User: What chemical problem does this site on the PfkB domain protein from Bacteroidia pose for a 77-residue minibinder?

Target sequence: MKTTNEKQKTVVCYGEILWDIFPTKTKPGGAPMNVAYHLRKFGVDSRMISRVGNDEAGEKLLKLLTEWNIPIENCQIDQAYETGKVIATVLPGNEMSYSIHSPVSWDYITSGVDNDSLVSEADAFVYGSLVTRNETSRETLYQLIEKAKFNVFDINLRQPFYSPETIEYLLKKCNLLKLNESELGLIITWFSNNKFDEEASVRFLQNEFNIDEVIVTKGAEGASYYTKSISYSFPAFKVQVADTCGSGDSFLAAFLAKKFEGESPETCMIYATGLGAFVASHEGACPAYDIAKLESYIFQKQTS

Starting binder sequence: MTIAEQLENSLEILIKLAKYSPKIKEYEITITRLNDDGEIAEILRLELRKGEDGEQPIIIITITDENGEEEIIIEYL

The two are predicted to dock like this:
Amino acid sequence: MKTTNEKQKTVVCYGEILWDIFPTKTKPGGAPMNVAYHLRKFGVDSRMISRVGNDEAGEKLLKLLTEWNIPIENCQIDQAYETGKVIATVLPGNEMSYSIHSPVSWDYITSGVDNDSLVSEADAFVYGSLVTRNETSRETLYQLIEKAKFNVFDINLRQPFYSPETIEYLLKKCNLLKLNESELGLIITWFSNNKFDEEASVRFLQNEFNIDEVIVTKGAEGASYYTKSISYSFPAFKVQVADTCGSGDSFLAAFLAKKFEGESPETCMIYATGLGAFVASHEGACPAYDIAKLESYIFQKQTS
Amino acid sequence: MTIAEQLENSLEILIKLAKYSPKIKEYEITITRLNDDGEIAEILRLELRKGEDGEQPIIIITITDENGEEEIIIEYL
């Protein structure tokens, strides 16, 4: 195991954990869980704060986290609401319709001393916007944000479950913001009448909300990482796309893992873009791999 | 981080891609630095170009200063 630091870093991921239910298959999901999975693959002590129902679906998710070596002690069990799910339905012409059930167990994540202690001691705290659709989990998130050393906001907009007011609050509190091109374009319209290119949009958000670091993902066009005075633009790896689910979550996980290893921004970006492409080339958000396999994928060794 | 460090880090990545990633024919890293006034102070652009099979891979390094003046360095691999 290669590290530049003997101390393992801890990253707490907060929010939804769920089943993605397709006509022929069911897959585990939830952006915070996907980030925790990939962080664990890099040897990061990733932790989950979430909530499942007292049901078979919840039991299976907790079993899966255990199989991934992710501690489950901060995953709460709800006695009233079912485990979260997203149902995909096939429409005429092979188009898919998605229904995110509401309310579900992860809408009701409660605060507590154990969660406060975990977050305050962690090196980073990772969350998105979907979990804020219900006041209970939103207020718990807001309390934990005030405890964290480093707040990582992956915006992950999902209609109809966001509002400009909630997004503004989260922007004001994050140290690292991750969003895609479409999300950047949208949220700029909420806070400015000006038309900006990507750099100007990012600099506007950084100045308006005092955000130190921003990642803009651009699909096939790659990604850019911004500090307050420096930007790094990397192209995408060309892939045969199988499933884009979890590609952005894996990007964030690889970026954070390399950042906490003390690696350069360039190294963070090559691993992040590489893992994002690897995940997109596989079914599901959490394909099996180890770091050696990922490094071989990025730096595709020639065999003679 | 200094421009020399950024150049070194980026070259290390591009050299690895050139050596170990035969499907990548072109790859570009761009790093932009702002001055205290928020204006562009420097742009560092590194372009890996591998060419056709059998051609020598090169890295084109372009450093653009605040006046827009460019310095170009070619690394032959």
């Amino acid at each position: 195991m290669k590290t530049t630091n003997e101390k393992q870093k801890t990253v707490v991921c907060y929010g939804e954990i769920l089943w993605d239910i397709f006509p022929t298959k069911t897959k585990p999901g939830g952006a915070p869980m996907n980030v925790a999975y990939h962080l664990r693959k890099f040897g990061v002590d990733s932790r989950m704060i979430s909530r499942v129902g007292n049901d078979e679906a919840g039991e299976k998710l907790l079993k899966l986290l255990t199989e991934w070596n992710i501690p489950i002690e901060n995953c709460q069990i709800d006695q009233a609401y079912e485990t979260g799910k997203v149902i995909a339905t096939v429409l005429p012409g092979n188009e898919m319709s998605y229904s995110i059930h509401s309310p579900v167990s992860w809408d009701y994540i409660t605060s507590g001393v154990d969660n406060d202690s975990l977050v305050s001691e962690a090196d980073a705290f990772v969350y998105g916007s979907l979990v804020t659709r219900n006041e209970t989990s939103r207020e718990t998130l807001y309390q934990l944000i005030e405890k964290a050393k480093f707040n990582v906001f992956d915006i992950n907009l999902r209609q109809p479950f966001y509002s400009p007011e909630t997004i503004e609050y989260l922007l004001k509190k994050c140290n690292l913001l991750k969003l895609n091109e479409s999300e950047l374009g949208l949220i700029i319209t909420w806070f400015s009448n000006n038309k900006f290119d990507e750099e100007a949009s990012v600099r506007f958000l950084q100045n308006e909300f005092n955000i130190d670091e921003v990642i803009v993902t651009k699909g096939a066009e790659g990604a850019s990482y911004y500090t307050k005075s420096i930007s790094y633009s990397f192209p995408a790896f060309k892939v045969q796309v199988a499933d884009t689910c979890g590609s952005g979550d894996s990007f964030l996980a690889a970026f954070l893992a390399k950042k906490f290893e003390g690696e350069s921004p360039e190294t963070c970006m090559i691993y992040a873009t590489g893992l994002g492409a690897f995940v997109a080339s596989h079914e599901g958000a959490c394909p099996a791999y180890d770091i050696a396999k990922l490094e071989s994928y990025i730096f595709q060794k020639q065999t003679s | 981080m200094t421009i020399a460090e950024q150049l070194e880090n980026s070259l290390e990545i591009l050299i690895k891609l050139a050596k170990y990633s035969p499907k990548i024919k072109e790859y570009e890293i761009t790093i932009t630095r702002l001055n205290d006034d928020g204006e562009i102070a420097e742009i560092l652009r590194l372009e890996l170009r591998k060419g056709e099979d059998g051609e020598q891979p090169i890295i084109i390094i372009t450093i653009t200063d605040e006046n827009g003046e460019e310095e170009i360095i070619i690394e032959y691999l």

Reply: The binder has to satisfy the backbone of an exposed strand while covering nearby aromatic and aliphatic side chains and accommodating a glutamate among them. In the starting model, its first strand pairs with target S229, S231 and S233, and its first helix lies across target Y232, E266, I270 and F299. All structures and effects here are computed, not measured, and come from comparing predicted interfaces. Each variant is made from and judged against the incumbent, the best design so far.

User: What does M1->Q + K16->R + Y27->E do?

Reply: Binder M1 rests on target P265, helix residue K16 on target F299, and strand residue Y27 on target F234 and P235. Predicted affinity falls sharply, and the variant has no reliable placement. Putting a carboxylate against a nonpolar patch is a plausible cause, but the three mutations cannot be separated.

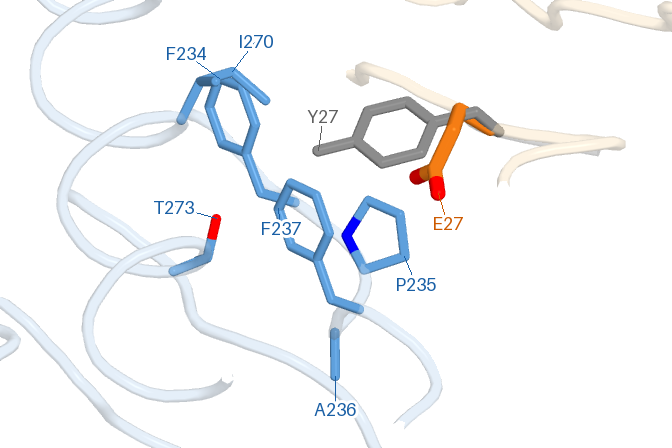
Y27->E is shown with the old side chain gray, the new one orange, and target F234, P235, A236, F237, I270 and T273 blue. Here and below, any dashes link polar atoms that lie close in one sampled model; the discussion ignores those that don't recur across predictions.

User: How about T32->S?

Reply: T32, in the binder's first strand, makes a backbone hydrogen bond with target S231. Computed binding goes down. Serine keeps that bond, so the contacts do not explain the loss. Threonine's branched side chain may hold the strand in shape better.

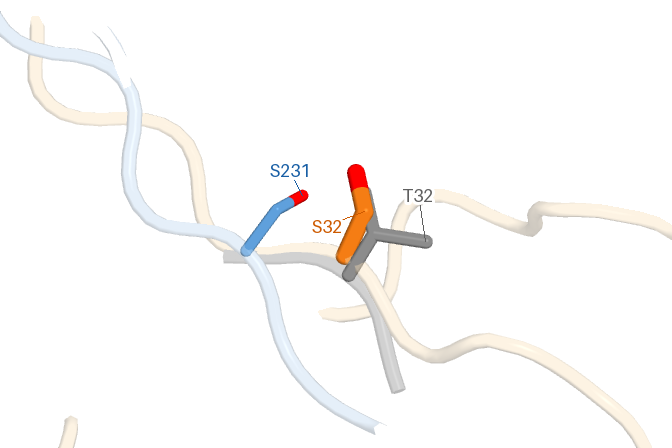
T32->S is shown beside target S231.

User: And Q6->M + K19->M + I31->L?

Reply: On the binder's helix, Q6 hydrogen-bonds to target Y232 and K19 has no lasting contact. On its strand, I31 lies against target Y232 and E266. The predicted effect is strongly negative, with no dependable bound arrangement. Leucine may fit the strand less well, and methionine cannot reproduce glutamine's hydrogen bonding, but neither change is isolated.

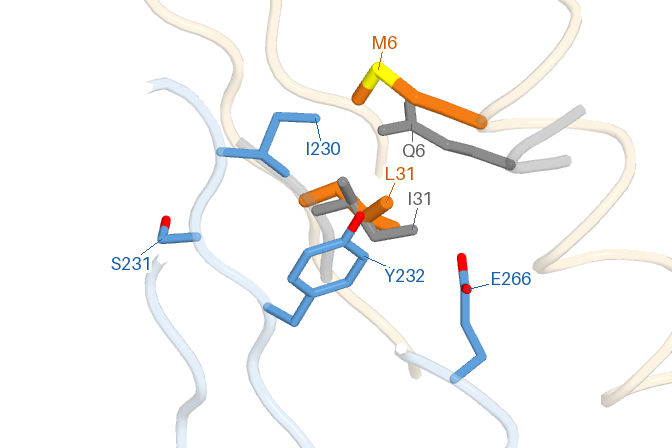
I31->L and Q6->M appear with target I230, S231, Y232 and E266.

User: What happens with K19->R alone?

Reply: Binder K19 has no regular partner on the target. Predicted affinity is essentially unchanged. Arginine finds no partner either and keeps the positive charge, which probably explains the indifference.

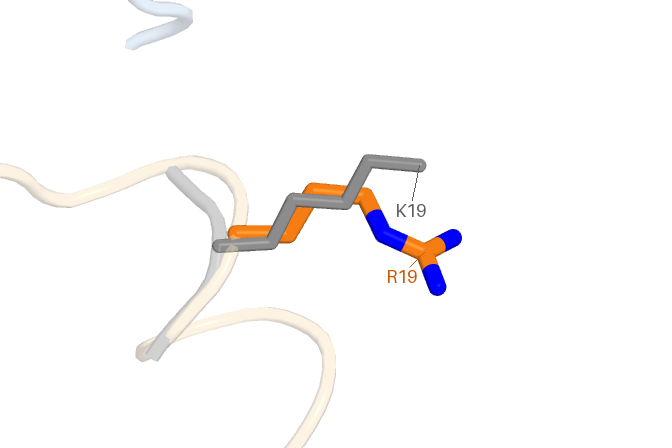
K19->R is shown with no target residue near enough to draw.

User: What about L17->D?

Reply: L17, on the binder's helix, sits against target F299. The mutation is predicted to impair binding, and the binder's position becomes uncertain. A short, charged side chain is likely a poor replacement for leucine here, since it must shed water to approach the ring.

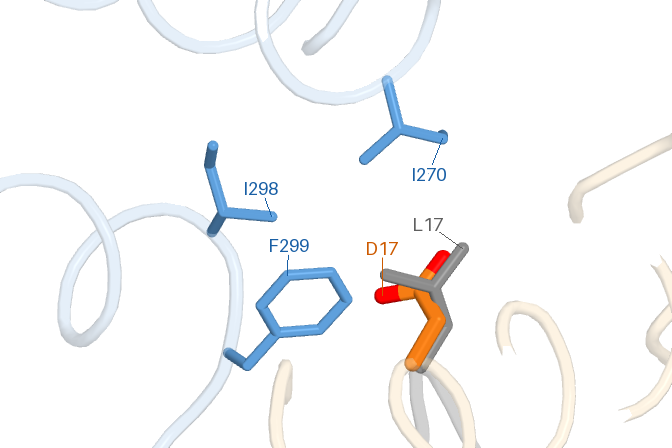
L17->D is shown with target I270, I298 and F299.

User: How does Q6->I fare?

Reply: It removes the binder glutamine that hydrogen-bonds to target Y232. Computed binding stays about level. Isoleucine only grazes target I230, Y232 and E266. Meanwhile, binder S10 gains a hydrogen bond to target E266, and binder I31 loses its contact with that glutamate. These changes may cancel out. The starting design remains the incumbent.

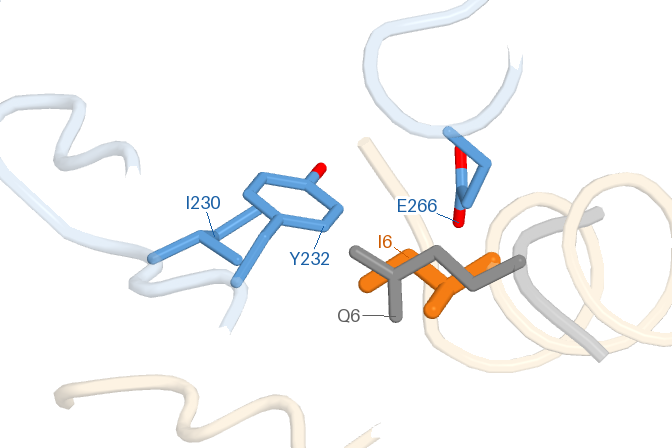
Q6->I appears among target I230, Y232 and E266.

User: And Q6->S?

Reply: The same bond to target Y232 is at stake. Predicted affinity rises, and this variant becomes the incumbent. Serine hydrogen-bonds to target E266 instead. A short polar side chain may suit this spot because it can make a bond with less flexibility to give up than glutamine.

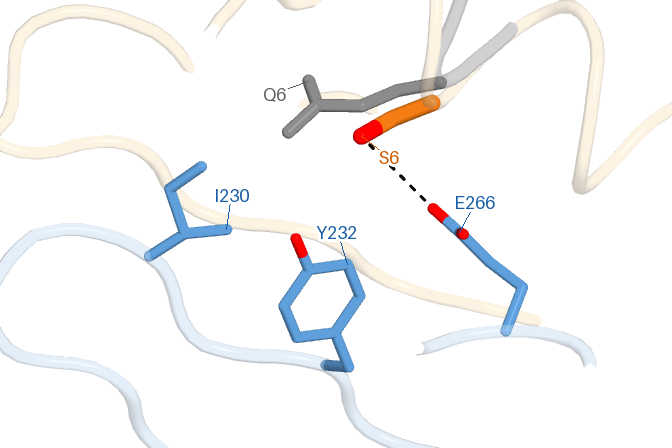
Q6->S appears among target I230, Y232 and E266.

User: With S6 in place, what does Y27->V do?

Reply: In the incumbent, Y27 covers target F234, P235 and I270. Computed binding goes down steeply, and no trustworthy pose emerges. Valine is nonpolar and comfortable in strands, so this single mutation suggests that the position also needs the reach and broad face of a ring.

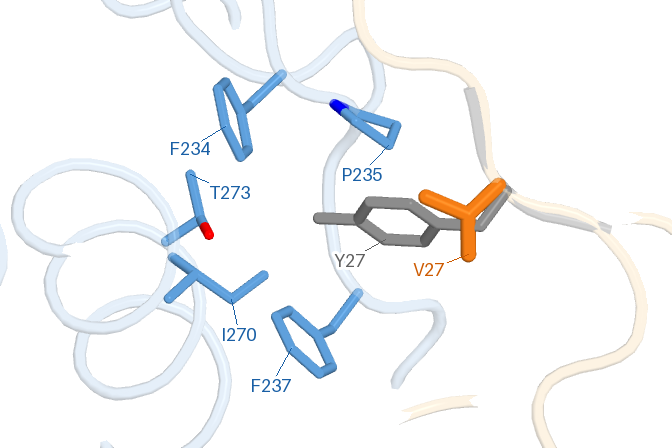
Y27->V is shown with target F234, P235, F237, I270 and T273.

User: What about E12->M + K23->L + R33->Y?

Reply: Binder E12 in the helix and K23 in the following loop make no persistent contact, while strand residue R33 leans on target I230. The predicted effect is negative. M12 and L23 remain unengaged, Y33 still meets target I230, and binder S21 loses its hydrogen bond to the backbone of target I298. That loss may matter, though it cannot be traced to one mutation.

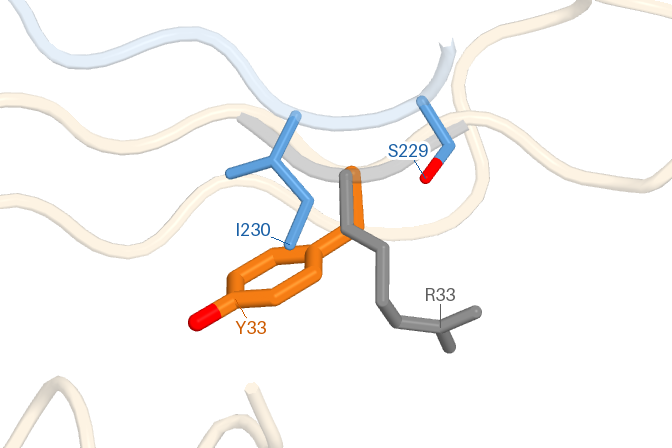
R33->Y is shown beside target S229 and I230.

User: How does Y27->F + I29->M + T32->H compare?

Reply: All three lie in the binder's first strand. Y27 touches target F234, P235 and I270, I29 touches target F234, and T32 pairs with target S231. Predicted affinity falls. Yet those contacts persist, F27 also reaches target F237, H32 hydrogen-bonds to target E199, and binder L17 picks up target I298. The contacts do not account for the result. Removing two beta-branched residues might weaken the strand, which would agree with T32->S.

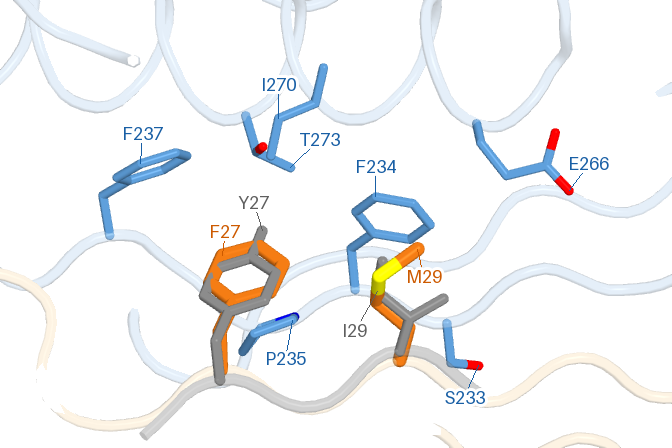
Y27->F and I29->M appear with target S233, F234, P235, F237, E266, I270 and T273.

User: What is the effect of S6->G + Y27->W + R33->V?

Reply: Binder S6 bonds to target E266, Y27 lies over target F234, P235 and I270, and R33 meets target I230. Together the mutations are predicted to impair binding. Tryptophan keeps the tyrosine's contacts and adds target A236 and F237, valine stays on target I230, and glycine only brushes target E266. Glycine's missing hydrogen bond and low helix propensity could be responsible, so this is no verdict on tryptophan alone.

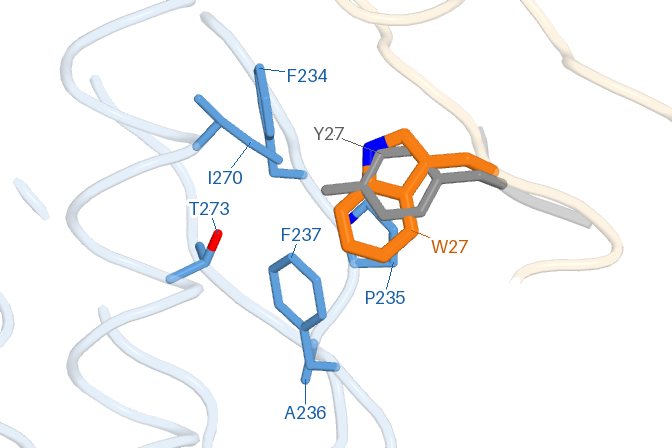
Y27->W is shown with target F234, P235, A236, F237, I270 and T273.

User: And K23->D?

Reply: K23 sits in the binder's loop without a steady hold on the target. Computed binding goes up by a large margin, giving a new incumbent with S6 and D23. Aspartate has no steady contact either, so direct interactions offer no explanation. It may favor the loop's bound shape, or the charge reversal may suit the region around target K301.

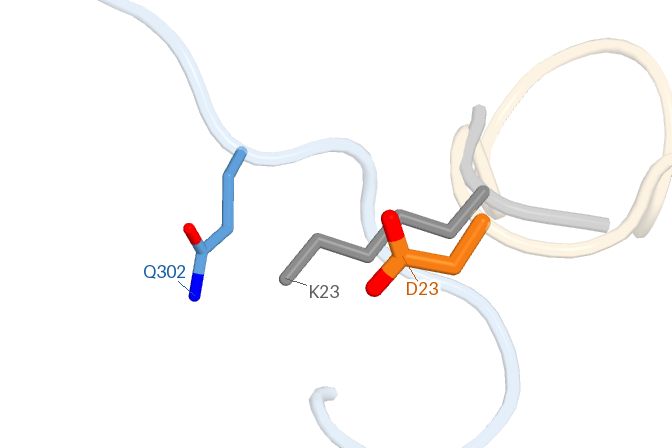
K23->D is shown near target Q302.

User: What does P22->W do next door?

Reply: Binder P22 makes only glancing contact with target K301. Predicted affinity falls. Tryptophan settles against that lysine, and binder L17 gains target F237. However, binder Y20 and S21 lose their hydrogen bonds to the backbones of target Q300 and I298, respectively, and binder Y27 comes off target F234. Replacing rigid proline with a bulky ring seems to disturb the loop and its neighbors.

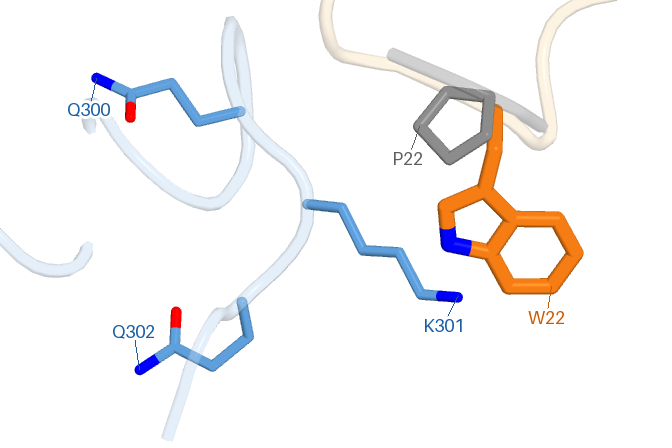
P22->W appears with target Q300, K301 and Q302.

User: How about S6->E + L17->S + P22->F?

Reply: Binder S6 bonds to target E266, L17 rests on target F299, and P22 skims target K301. The predicted effect is large and negative, and the complex cannot be modelled with confidence. Each mutation offers a possible cause: a long acidic side chain near the target's glutamate, less nonpolar cover for its phenylalanine, and a loop without its proline.

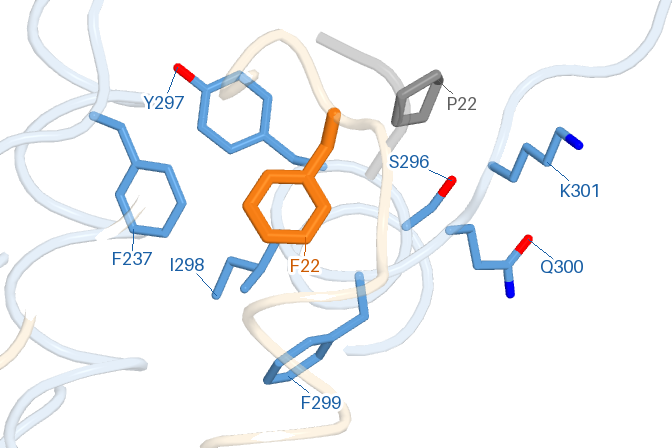
P22->F, overlaid on the incumbent's pose, is shown with target F237, S296, Y297, I298, F299, Q300 and K301.

User: What happens with S6->D + I15->R + K16->R?

Reply: All are on the binder's helix, where S6 bonds to target E266, I15 has no consistent contact, and K16 lies against target F299. This combination is predicted to improve binding, and all three mutations pass into the incumbent. D6 touches and hydrogen-bonds to target Y232, although it sits close to the like charge of target E266. R16 stays on target F299, and R15 has no consistent partner. Aspartate fits the idea of a short hydrogen-bonding residue at position 6, and arginine's flat end may suit an aromatic ring, but no single mutation can take the credit.

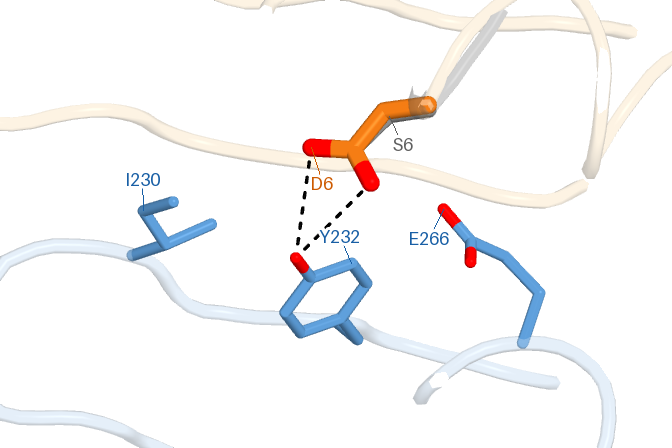
S6->D is shown with target I230, Y232 and E266.

User: What does R33->E do?

Reply: Binder R33 lies along target I230. Computed binding goes down. Glutamate keeps that contact, leaving the loss unexplained by the contacts alone. Its negative charge or weaker preference for strands may be the cost.

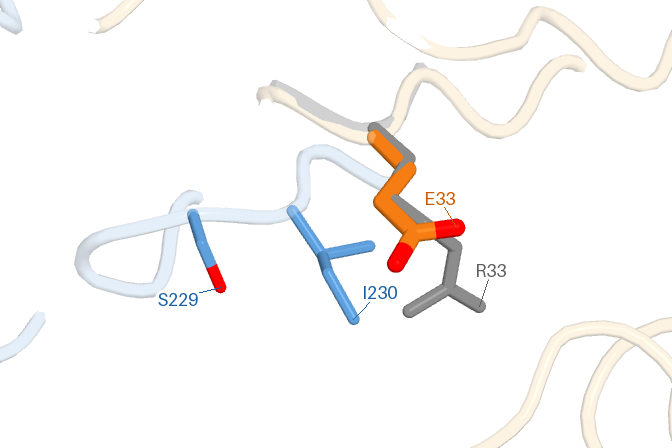
R33->E is shown beside target S229 and I230.

User: And Y20->F + I24->T + R33->I?

Reply: Binder Y20, at the helix end, touches target F299 and Q300, loop residue I24 touches target F237, and R33 meets target I230. Predicted affinity falls. F20 remains on target F299 and makes a backbone hydrogen bond with target Q300, while I33 keeps target I230. T24 loses hold of target F237, which binder Y27 now contacts. Poorer nonpolar packing from the loop is a plausible cause, though it is not isolated.

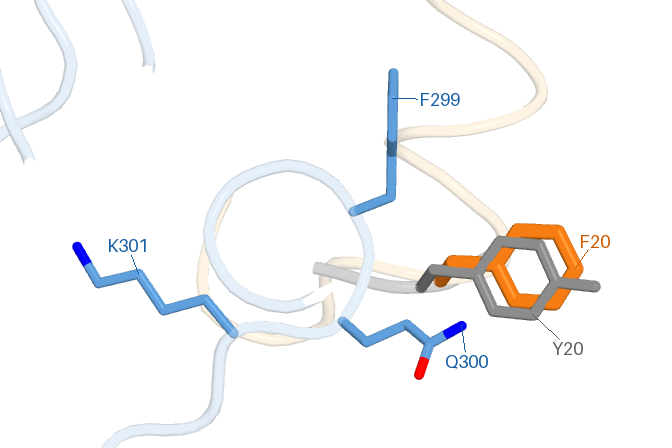
Y20->F appears with target F299, Q300 and K301.

User: Which design ranks highest overall?

Reply: It is the incumbent, which differs from the start by Q6->D + I15->R + K16->R + K23->D. Its predicted affinity is far higher than the starting design's, and its interface is modelled with confidence.

Final binder sequence: MTIAEDLENSLEILRRLAKYSPDIKEYEITITRLNDDGEIAEILRLELRKGEDGEQPIIIITITDENGEEEIIIEYL

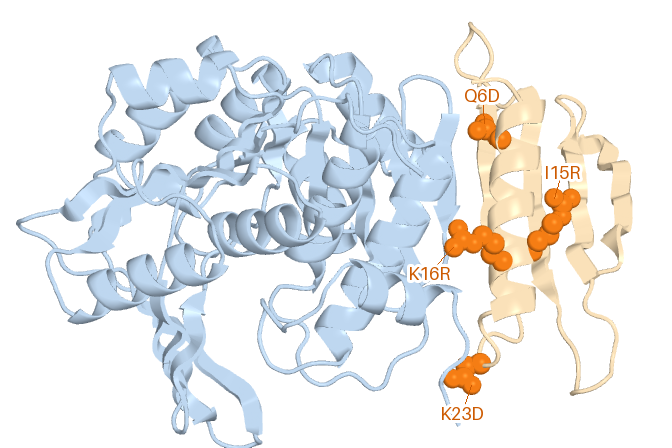
The whole final complex is shown with the target pale blue, the binder pale orange, and side chains that differ from the start as orange spheres.

User: So what does this target want from a binder?

Reply: The predictions favor a paired strand with nonpolar packing alongside it. Binder T30, T32 and L34 bond through their backbones to target S233, S231 and S229, with threonine preferred over serine at 32. Binder Y27 supplies a ring for target F234 and P235, and binder I13, I24, I29 and I31 cover the surface formed by target Y232, F234, F237 and I270. Binder R16, L17 and Y20 gather around target F299, while binder S21 holds the backbone of target I298.

At the edges, the predictions favor a short hydrogen-bonding side chain at binder position 6, proline at 22, aspartate at 23 and arginine at 33. They disfavor a small side chain at 27, an acid at 17 or 33, and a bulky ring at 22. Extra contacts alone are a poor guide: several variants add them and lose predicted affinity, whereas the largest computed gain comes from a loop residue with no steady contact at all.